# A nanobody against a Bradyrhizobium MmcQ/YjbR protein

The target was a Bradyrhizobium protein of the MmcQ/YjbR DNA-binding family, and the binder a 119-residue nanobody.

Target sequence: MSQARFRKIALSLPDAVEGAHRGHADFRVGTRIFATLGYPDADWGMVKLTPEQQAMVVEAEPEIFRPVPGGWGKGGSTNVRLAKADPATLRSALTMARDNITARPAKKAPVKNARAKKSS

Starting nanobody: EVQLVESGGGLVQPGRSLTLSCAASGFIYDLDGMGWYRQAPGKQRELVAAILNRGTDYADSVKGRFTISRDNAKNSIYLQMNSLRPEDTALYYCARQEYPWSPDSADVWGQGTQVTVSS

The predicted pose of the binder on its target:
Amino acid sequence: MSQARFRKIALSLPDAVEGAHRGHADFRVGTRIFATLGYPDADWGMVKLTPEQQAMVVEAEPEIFRPVPGGWGKGGSTNVRLAKADPATLRSALTMARDNITARPAKKAPVKNARAKKSS
Amino acid sequence: EVQLVESGGGLVQPGRSLTLSCAASGFIYDLDGMGWYRQAPGKQRELVAAILNRGTDYADSVKGRFTISRDNAKNSIYLQMNSLRPEDTALYYCARQEYPWSPDSADVWGQGTQVTVSS
């Protein structure tokens, strides 16, 4: 039931289409996936956020959002607890994820994210 | 449409190093998960290393010896393989993937580059 709400909202976004991988739904614009259902199990979805967006949603709604374990989570992929996520929260997260994979940066070809690279 | 082409494989002695390269035709975004997989004869394909934005993961068997990296300006990812062992012998594949736990999650694969570690 919770998967149906996530799916409906994901497919309501512009140009979004559903694919599948081993029986688990994924949601795409063109060839790029912005969200999935069924990882790590049926209680969860996943949205592809930036690390900065992830930090915001995890801080705001820690019972709903958690980083995916390991390097994927450090890269911004974020699990969504389907039972706790209300429609507005789902729409906000799915919209950010969809926009991330379709929007080009406002500036052509930015070569650095200065904060992360400068401290090395 | 993205196509991936691996290079850098070869025959090397144990303890030596190799760098594998994976060049993408077509733009890969920071939010495209990328990985290196390998398949030894008679074995299942296994994840070796994965990268998404700043995050990396490694198989236990290569941790500390292999390093994955990404160069967005060259539209490429790399695998630095140090302290090579005979059990590292395999066909190595570059892939775009959305799930770090499964090679079946990859939606674009290269053709592979052979690494053979033999004395």
């Amino acid at each position: 039931m919770s998967q149906a709400r996530f799916r409906k909202i994901a497919l309501s976004l512009p140009d979004a289409v559903e694919g599948a991988h081993r029986g688990h739904a994924d949601f795409r614009v063109g060839t790029r996936i912005f969200a999935t259902l069924g990882y790590p199990d049926a209680d969860w979805g996943m949205v592809k956020l930036t690390p900065e967006q992830q930090a915001m949603v995890v801080e705001a709604e820690p019972e709903i959002f958690r980083p995916v374990p390991g390097g994927w989570g450090k890269g911004g992929s974020t699990n969504v607890r389907l039972a706790k996520a209300d429609p507005a929260t789902l729409r906000s997260a799915l919209t950010m994820a969809r926009d991330n994979i379709t929007a080009r940066p406002a500036k052509k070809a930015p070569v650095k994210n200065a904060r992360a690279k400068k401290s090395s | 449409e993205v196509q991936l082409v691996e290079s850098g494989g070869g025959l090397v002695q144990p303890g030596r190093s190799l760098t594998l390269s994976c060049a993408a035709s077509g733009f890969i975004y920071d939010l495209d998960g990328m990985g290196w997989y390998r398949q030894a004869p008679g074995k299942q394909r296994e994840l070796v290393a994965a990268i998404l934005n700043r995050g990396t993961d490694y198989a236990d068997s290569v941790k500390g010896r292999f390093t994955i990296s990404r160069d967005n300006a060259k539209n490429s990812i790399y695998l630095q393989m140090n302290s090579l062992r005979p059990e590292d012998t395999a066909l190595y594949y570059c892939a775009r993937q959305e799930y770090p736990w499964s090679p079946d999650s990859a939606d674009v694969w290269g053709q592979g580059t052979q690494v053979t570690v033999s004395s």

The target's site combined strand residues (R32, I33, K48), helical residues (P51, G71, W72, G75, N100) and loop residues (R22, Y39), mixing positive charges with nonpolar surfaces. Numbering runs sequentially along each chain, without an antibody scheme.

All structures and binding changes were computed, not measured. Each trial modified the parent, meaning the best design so far.

## Trial 1: L31Y/W101Y

Relative to the starting parent, L31Y/W101Y weakened the predicted interaction. Binder L31 had touched target N100 and hydrogen-bonded through its backbone to target K48, while binder W101 lay against target Y39. The variant could not be placed reliably, and neither tyrosine could be blamed alone.

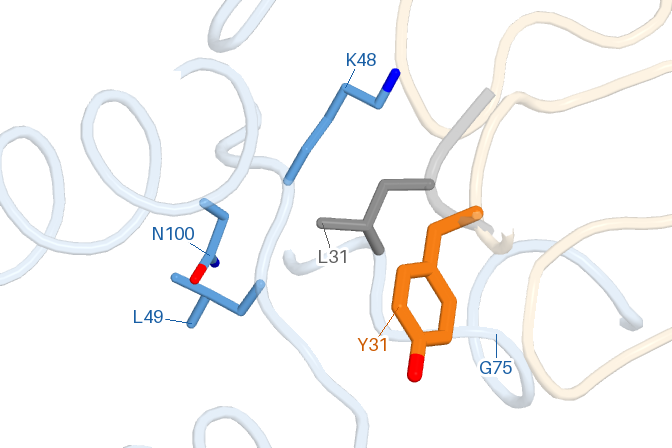
L31Y laid onto the parent's pose, with the old side chain gray, the new one orange and target residues, including K48 and N100, blue. The close-ups each come from a single predicted structure, whose polar contacts are dashed; the description keeps to bonds found in a majority of the models.

## Trial 2: R54Y

With R54Y in place, the binder was predicted to underperform the parent. In CDR2, R54 had rested on target P51 and formed a salt bridge with target E52. A bulky ring may have fitted poorly there, though no dependable structure showed this.

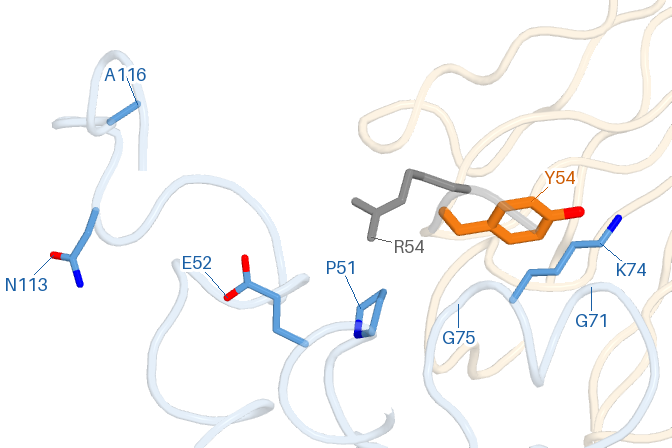
R54Y with target P51, E52 and K74.

## Trial 3: R54G/Q97D

Modelled binding under R54G/Q97D was impaired. The swaps removed the same arginine and put a carboxylate where binder Q97 had met target W72. Charge beside that ring may have been costly, but the pose was uncertain and the effects inseparable.

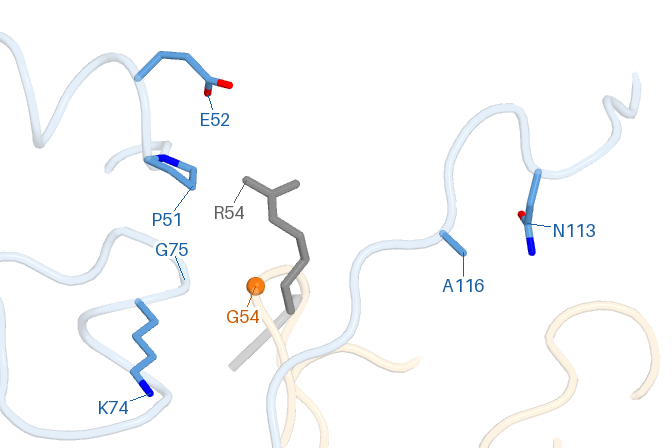
R54G with target P51, E52 and G75.

## Trial 4: E98Q/Y99K

E98Q/Y99K was a winner for predicted binding, and both swaps entered the parent. In CDR3, E98 had paired with target K48 and contacted target I33 and W72. Neutral Q98 hydrogen-bonded to the backbone of target T31 and I33, lay against R32 and I33, and reached K48 through its own backbone. Binder Y99 had touched target H21, T36 and Y39, whereas K99 kept T36, added I33 and formed a salt bridge with target D26.

The pose shifted, and binder D32 lost its salt bridge to target R32. An amide can donate hydrogen bonds that a carboxylate cannot, and lysine complements an acid, so either swap could have contributed.

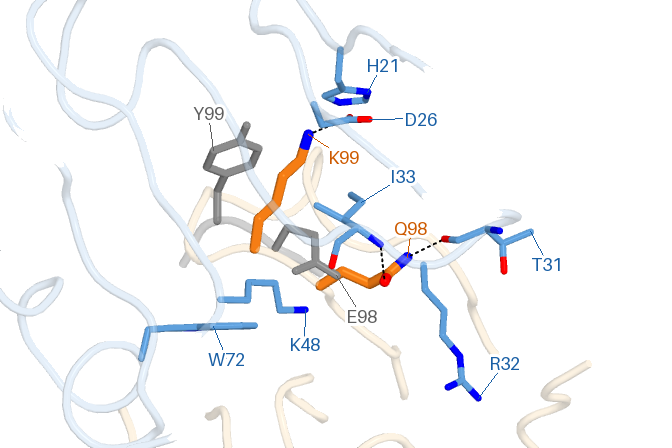
E98Q/Y99K with target D26, T31, I33 and K48.

## Trial 5: R54D/D57H

Following R54D/D57H, the complex showed greatly impaired computed binding and no trustworthy pose. Binder R54 had contacted target P51, E52 and K74, and binder D57 had hydrogen-bonded to the backbone of target G71. This trial alone could not distinguish reversing the first charge from removing the second.

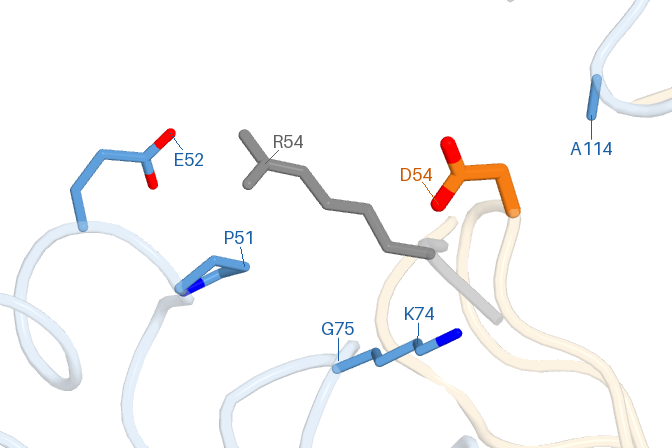
R54D overlaid on the parent's pose, with target P51, E52 and K74.

## Trial 6: D32N

Compared with the parent, D32N made the predicted interaction far weaker. In CDR1, D32 had by now formed a salt bridge with target K48. Asparagine has nearly the same shape without the charge, suggesting that the charge mattered, although the variant's contacts remained unresolved.

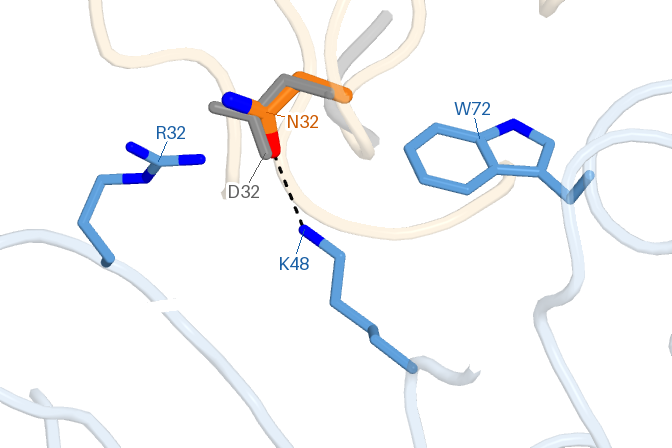
D32N with target R32, K48 and W72.

## Trial 7: Y29H/L31K

Carrying Y29H/L31K, the binder fell short of the parent in predicted binding. Binder Y29 had packed against target N100 and I101 and hydrogen-bonded to their backbone, while binder L31 touched target K48, L49 and N100. No clear pose emerged, but histidine's shorter reach or repulsion between lysines could have been responsible.

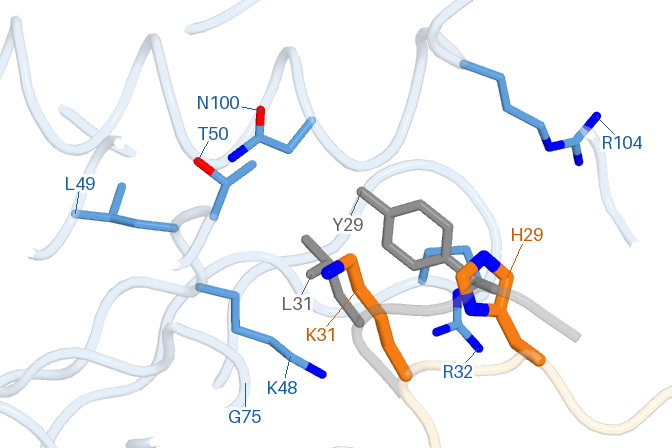
Y29H/L31K with target K48, L49 and N100.

## Trial 8: P100Q

Computed binding under P100Q was severely impaired. In CDR3, P100 had nestled against target Y39, V68 and W72. Flexible, polar glutamine probably suited this nonpolar patch less well than a ring that also stiffens the loop, though its placement was uncertain.

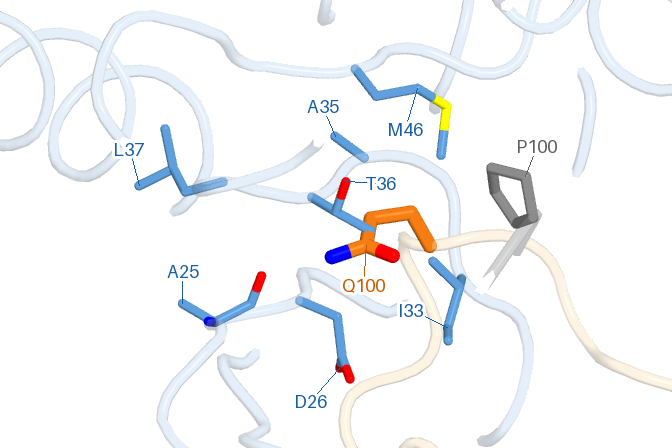
P100Q superimposed on the parent's pose, with target I33, T36 and M46.

## Trial 9: D30G

D30G was a loser for predicted binding. Neither residue at this CDR1 position touched the target consistently, so contacts did not explain the result. Glycine may have loosened the loop or removed a longer-range attraction to the basic site.

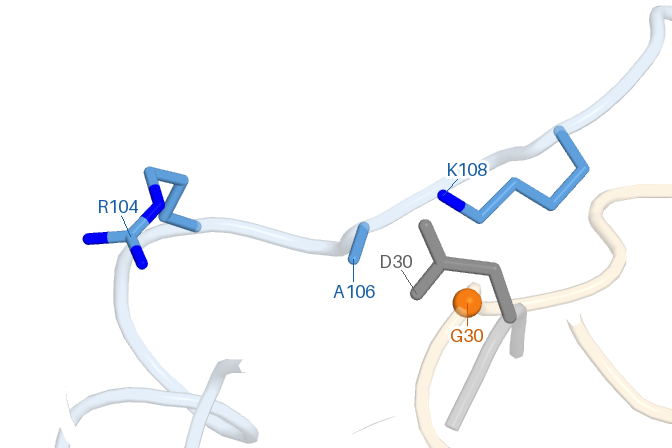
D30G with target R104, A106 and K108.

## Trial 10: Q98R/W101P

After Q98R/W101P, the complex showed much poorer modelled binding and no settled arrangement. Binder Q98 had bonded to the backbone of target T31 and I33, and binder W101 had covered target H24 and Y39. Arginine may have been repelled by target R32 and K48, or proline may have sacrificed aromatic packing.

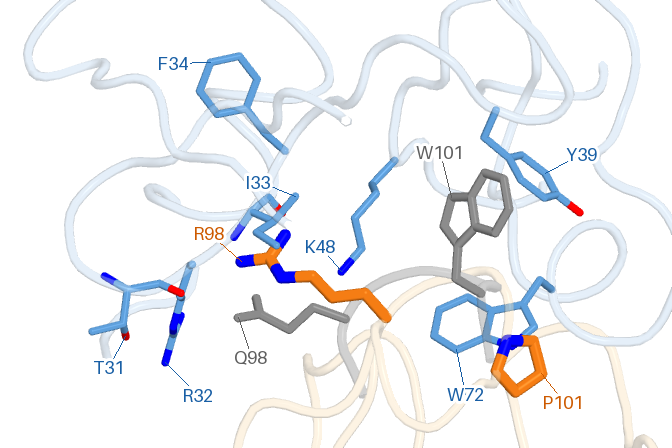
Q98R/W101P laid onto the parent's pose, with target R32, Y39 and K48.

## Trial 11: R54D

Relative to the parent, R54D strengthened the predicted interaction, and it was kept. Binder R54's contacts with target P51, E52 and K74 disappeared, and D54 made no lasting replacements. Instead the pose shifted: binder D32 regained target R32, and binder Y29 traded target I101 for P105.

The benefit therefore seemed indirect, perhaps reflecting less positive charge near a basic surface. Since trial 5 had used the same parent, its loss now pointed to D57H.

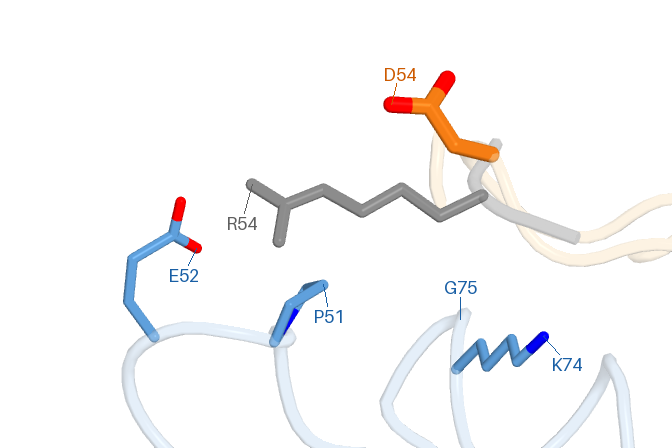
R54D with target P51, E52, K74 and G75.

## Trial 12: L52K

With L52K in place, the binder was expected to trail the parent badly. In CDR2, L52 had lain against target W72 and G75. The variant found no convincing pose, plausibly because burying a charge against that surface is costly.

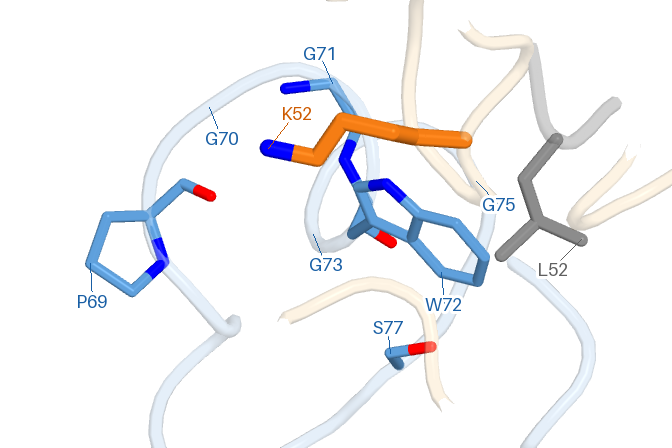
L52K overlaid on the parent's pose, with target G71, W72 and G75.

## Trial 13: N53Y/P100M

Predicted binding under N53Y/P100M was sharply reduced. Binder N53 had touched target P51 and hydrogen-bonded to the backbone of target G75, while binder P100 met target V68 and W72. Either larger replacement might have crowded the interface, but the new geometry was unreliable.

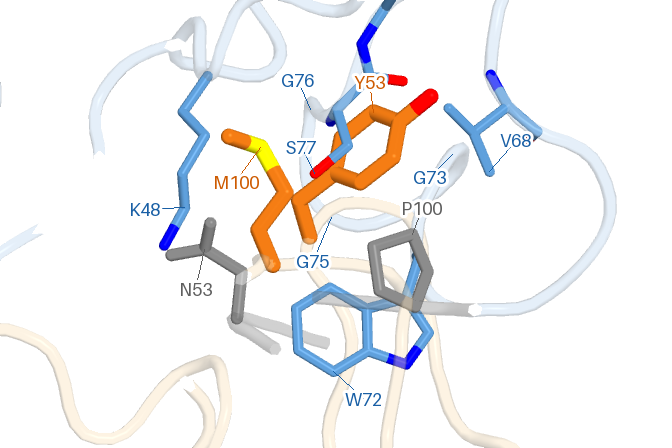
N53Y/P100M placed on the parent's pose, with target V68, W72 and G75.

## Trial 14: L31V/L52I

L31V/L52I came out ahead in computed binding, and both swaps were carried forward. Binder V31 lost leucine's backbone hydrogen bond to target K48 but packed against K48 and T50 as well as N100. Binder I52 retained target W72 and G75 and added G71. Elsewhere, binder Y29 recovered target I101, and binder D32 paired with target K48.

Both new side chains branch close to the backbone, which may have tightened the fit, though neither was tested alone.

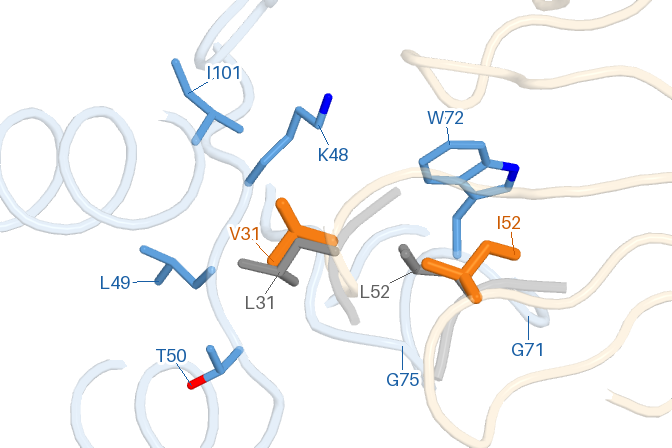
L31V/L52I with target K48, T50, G71 and W72.

## Trial 15: Y29F/V31L

Following Y29F/V31L, the complex showed impaired predicted binding in a shifted pose. Binder F29 added packing against target N100 and R104 but lacked tyrosine's hydrogen bond to the backbone of target I101. Binder L31 touched target L49 in place of T50. The missing hydroxyl, the longer aliphatic chain or both may have outweighed the extra packing.

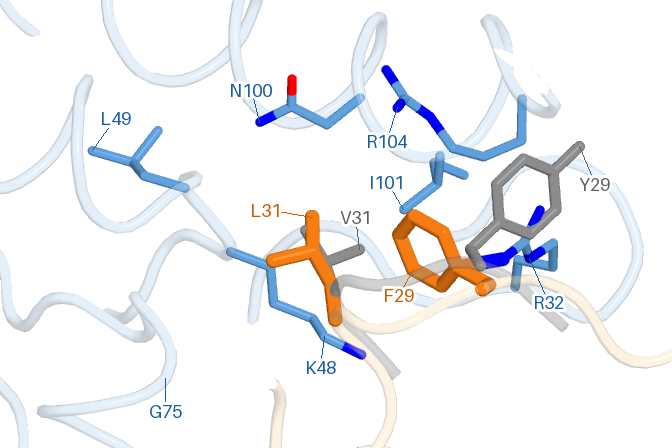
Y29F/V31L with target L49, N100, I101 and R104.

## Trial 16: D57T/Q97W

Against the parent, D57T/Q97W made the modelled interaction much weaker, leaving the pose undetermined. Binder D57 had bonded to the backbone of target G71, and binder Q97 had leaned on target W72. Threonine may have missed that bond, or the new tryptophan may have lacked room.

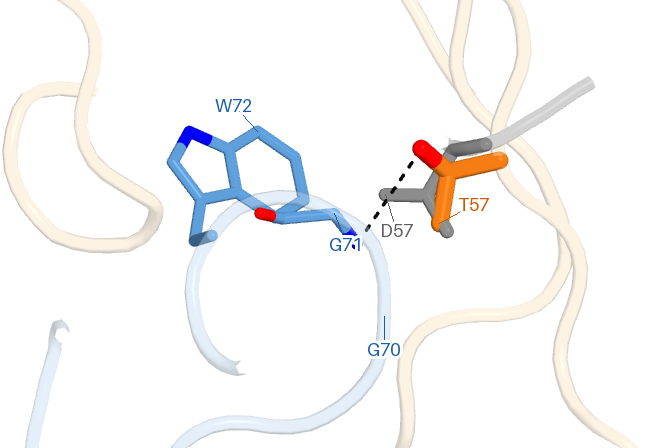
D57T with target G70, G71 and W72.

## Trial 17: N53F/K99P

With N53F/K99P, the binder was predicted to fall far behind the parent. Phenylalanine could not reproduce binder N53's hydrogen bond to target G75, nor proline binder K99's salt bridge to target D26. No credible pose emerged, and either loss could have mattered.

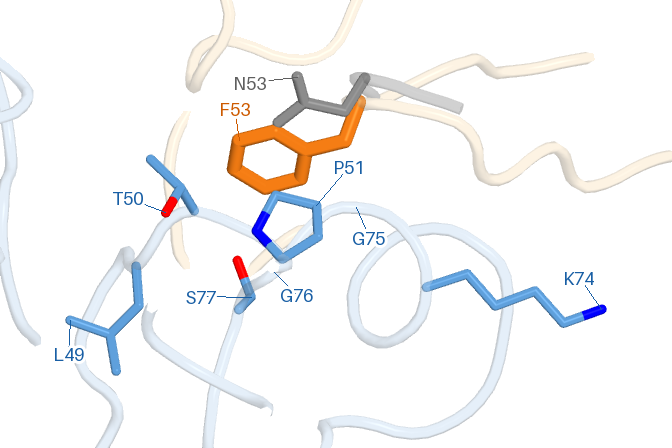
N53F superimposed on the parent's pose, with target P51, K74 and G75.

## Trial 18: F27L/N53P

Computed binding under F27L/N53P was heavily impaired, and the binder's placement was unclear. Binder F27 had rested against target R104 and P105, and binder N53 against target P51 and G75. Leucine offered less surface, while proline removed a hydrogen-bonding amide and may have distorted CDR2.

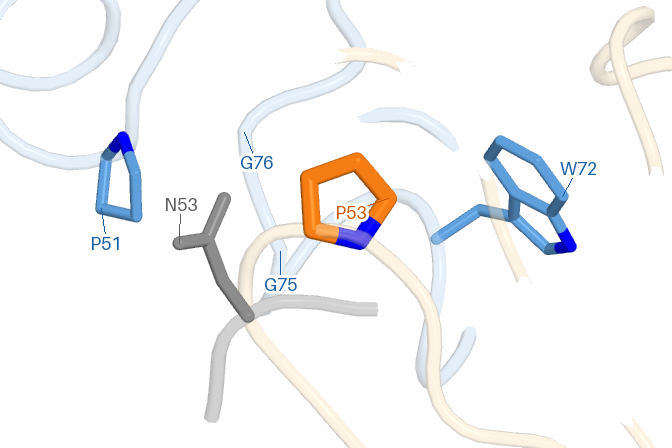
N53P laid onto the parent's pose, with target P51, W72 and G75.

## Trial 19: D57G

D57G was a heavy loser for predicted binding, with no reliable pose. Glycine removed the binder carboxylate that had accepted a hydrogen bond from the backbone of target G71. Together with the histidine and threonine variants, this suggested that the bond anchored CDR2.

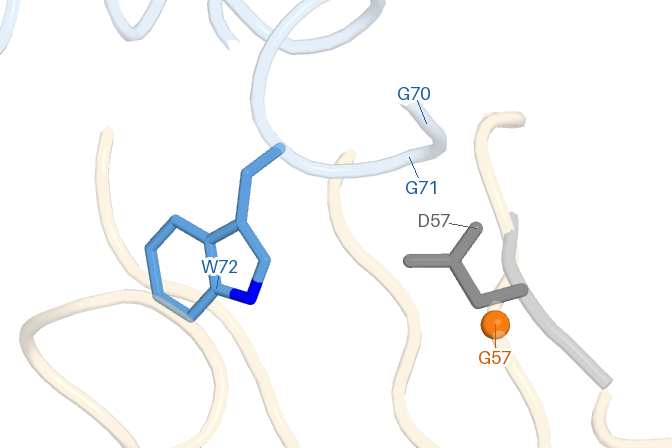
D57G with target G70, G71 and W72.

## The final design: L31V/L52I/R54D/E98Q/Y99K

The best design came from trial 14. It was predicted to bind far better than the start, with moderate confidence in its modelled interface.

Final sequence: EVQLVESGGGLVQPGRSLTLSCAASGFIYDVDGMGWYRQAPGKQRELVAAIINDGTDYADSVKGRFTISRDNAKNSIYLQMNSLRPEDTALYYCARQQKPWSPDSADVWGQGTQVTVSS

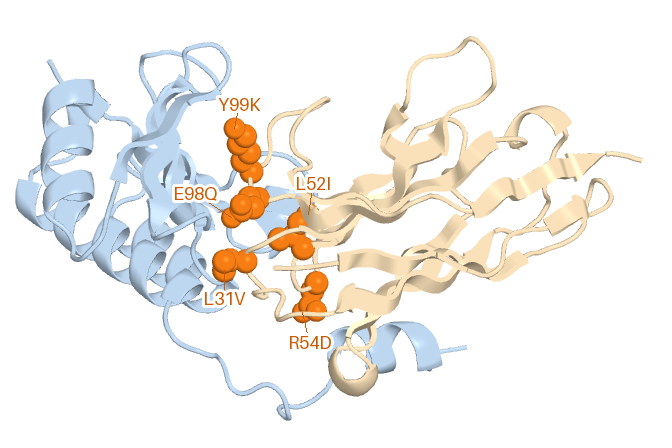
The final complex, with the target pale blue, the binder pale orange and side chains that differ from the start as orange spheres.

## What the target wanted

The predictions favored compact nonpolar side chains at binder positions 52 and 100, with isoleucine and proline joining Q97 around target W72. They also favored binder D32 facing target K48 and binder D57 at the backbone of target G71. Single swaps at 32, 52, 57 and 100 each caused large predicted losses.

Paired swaps gave less direct support to tyrosine at binder position 29, a small aliphatic residue at 31, hydrogen-bonding amides at 53 and 98, lysine at 99 facing target D26, and aromatic rings at 27 and 101. At binder position 54, aspartate was preferred to arginine despite the lost salt bridge.

The predictions argued against removing the binder's acids at 30, 32 or 57, putting charged or flexible polar groups at 52 or 100, and placing tyrosine at 54. More tentatively, they disfavored bulky rings at 53 and new prolines in the contact loops.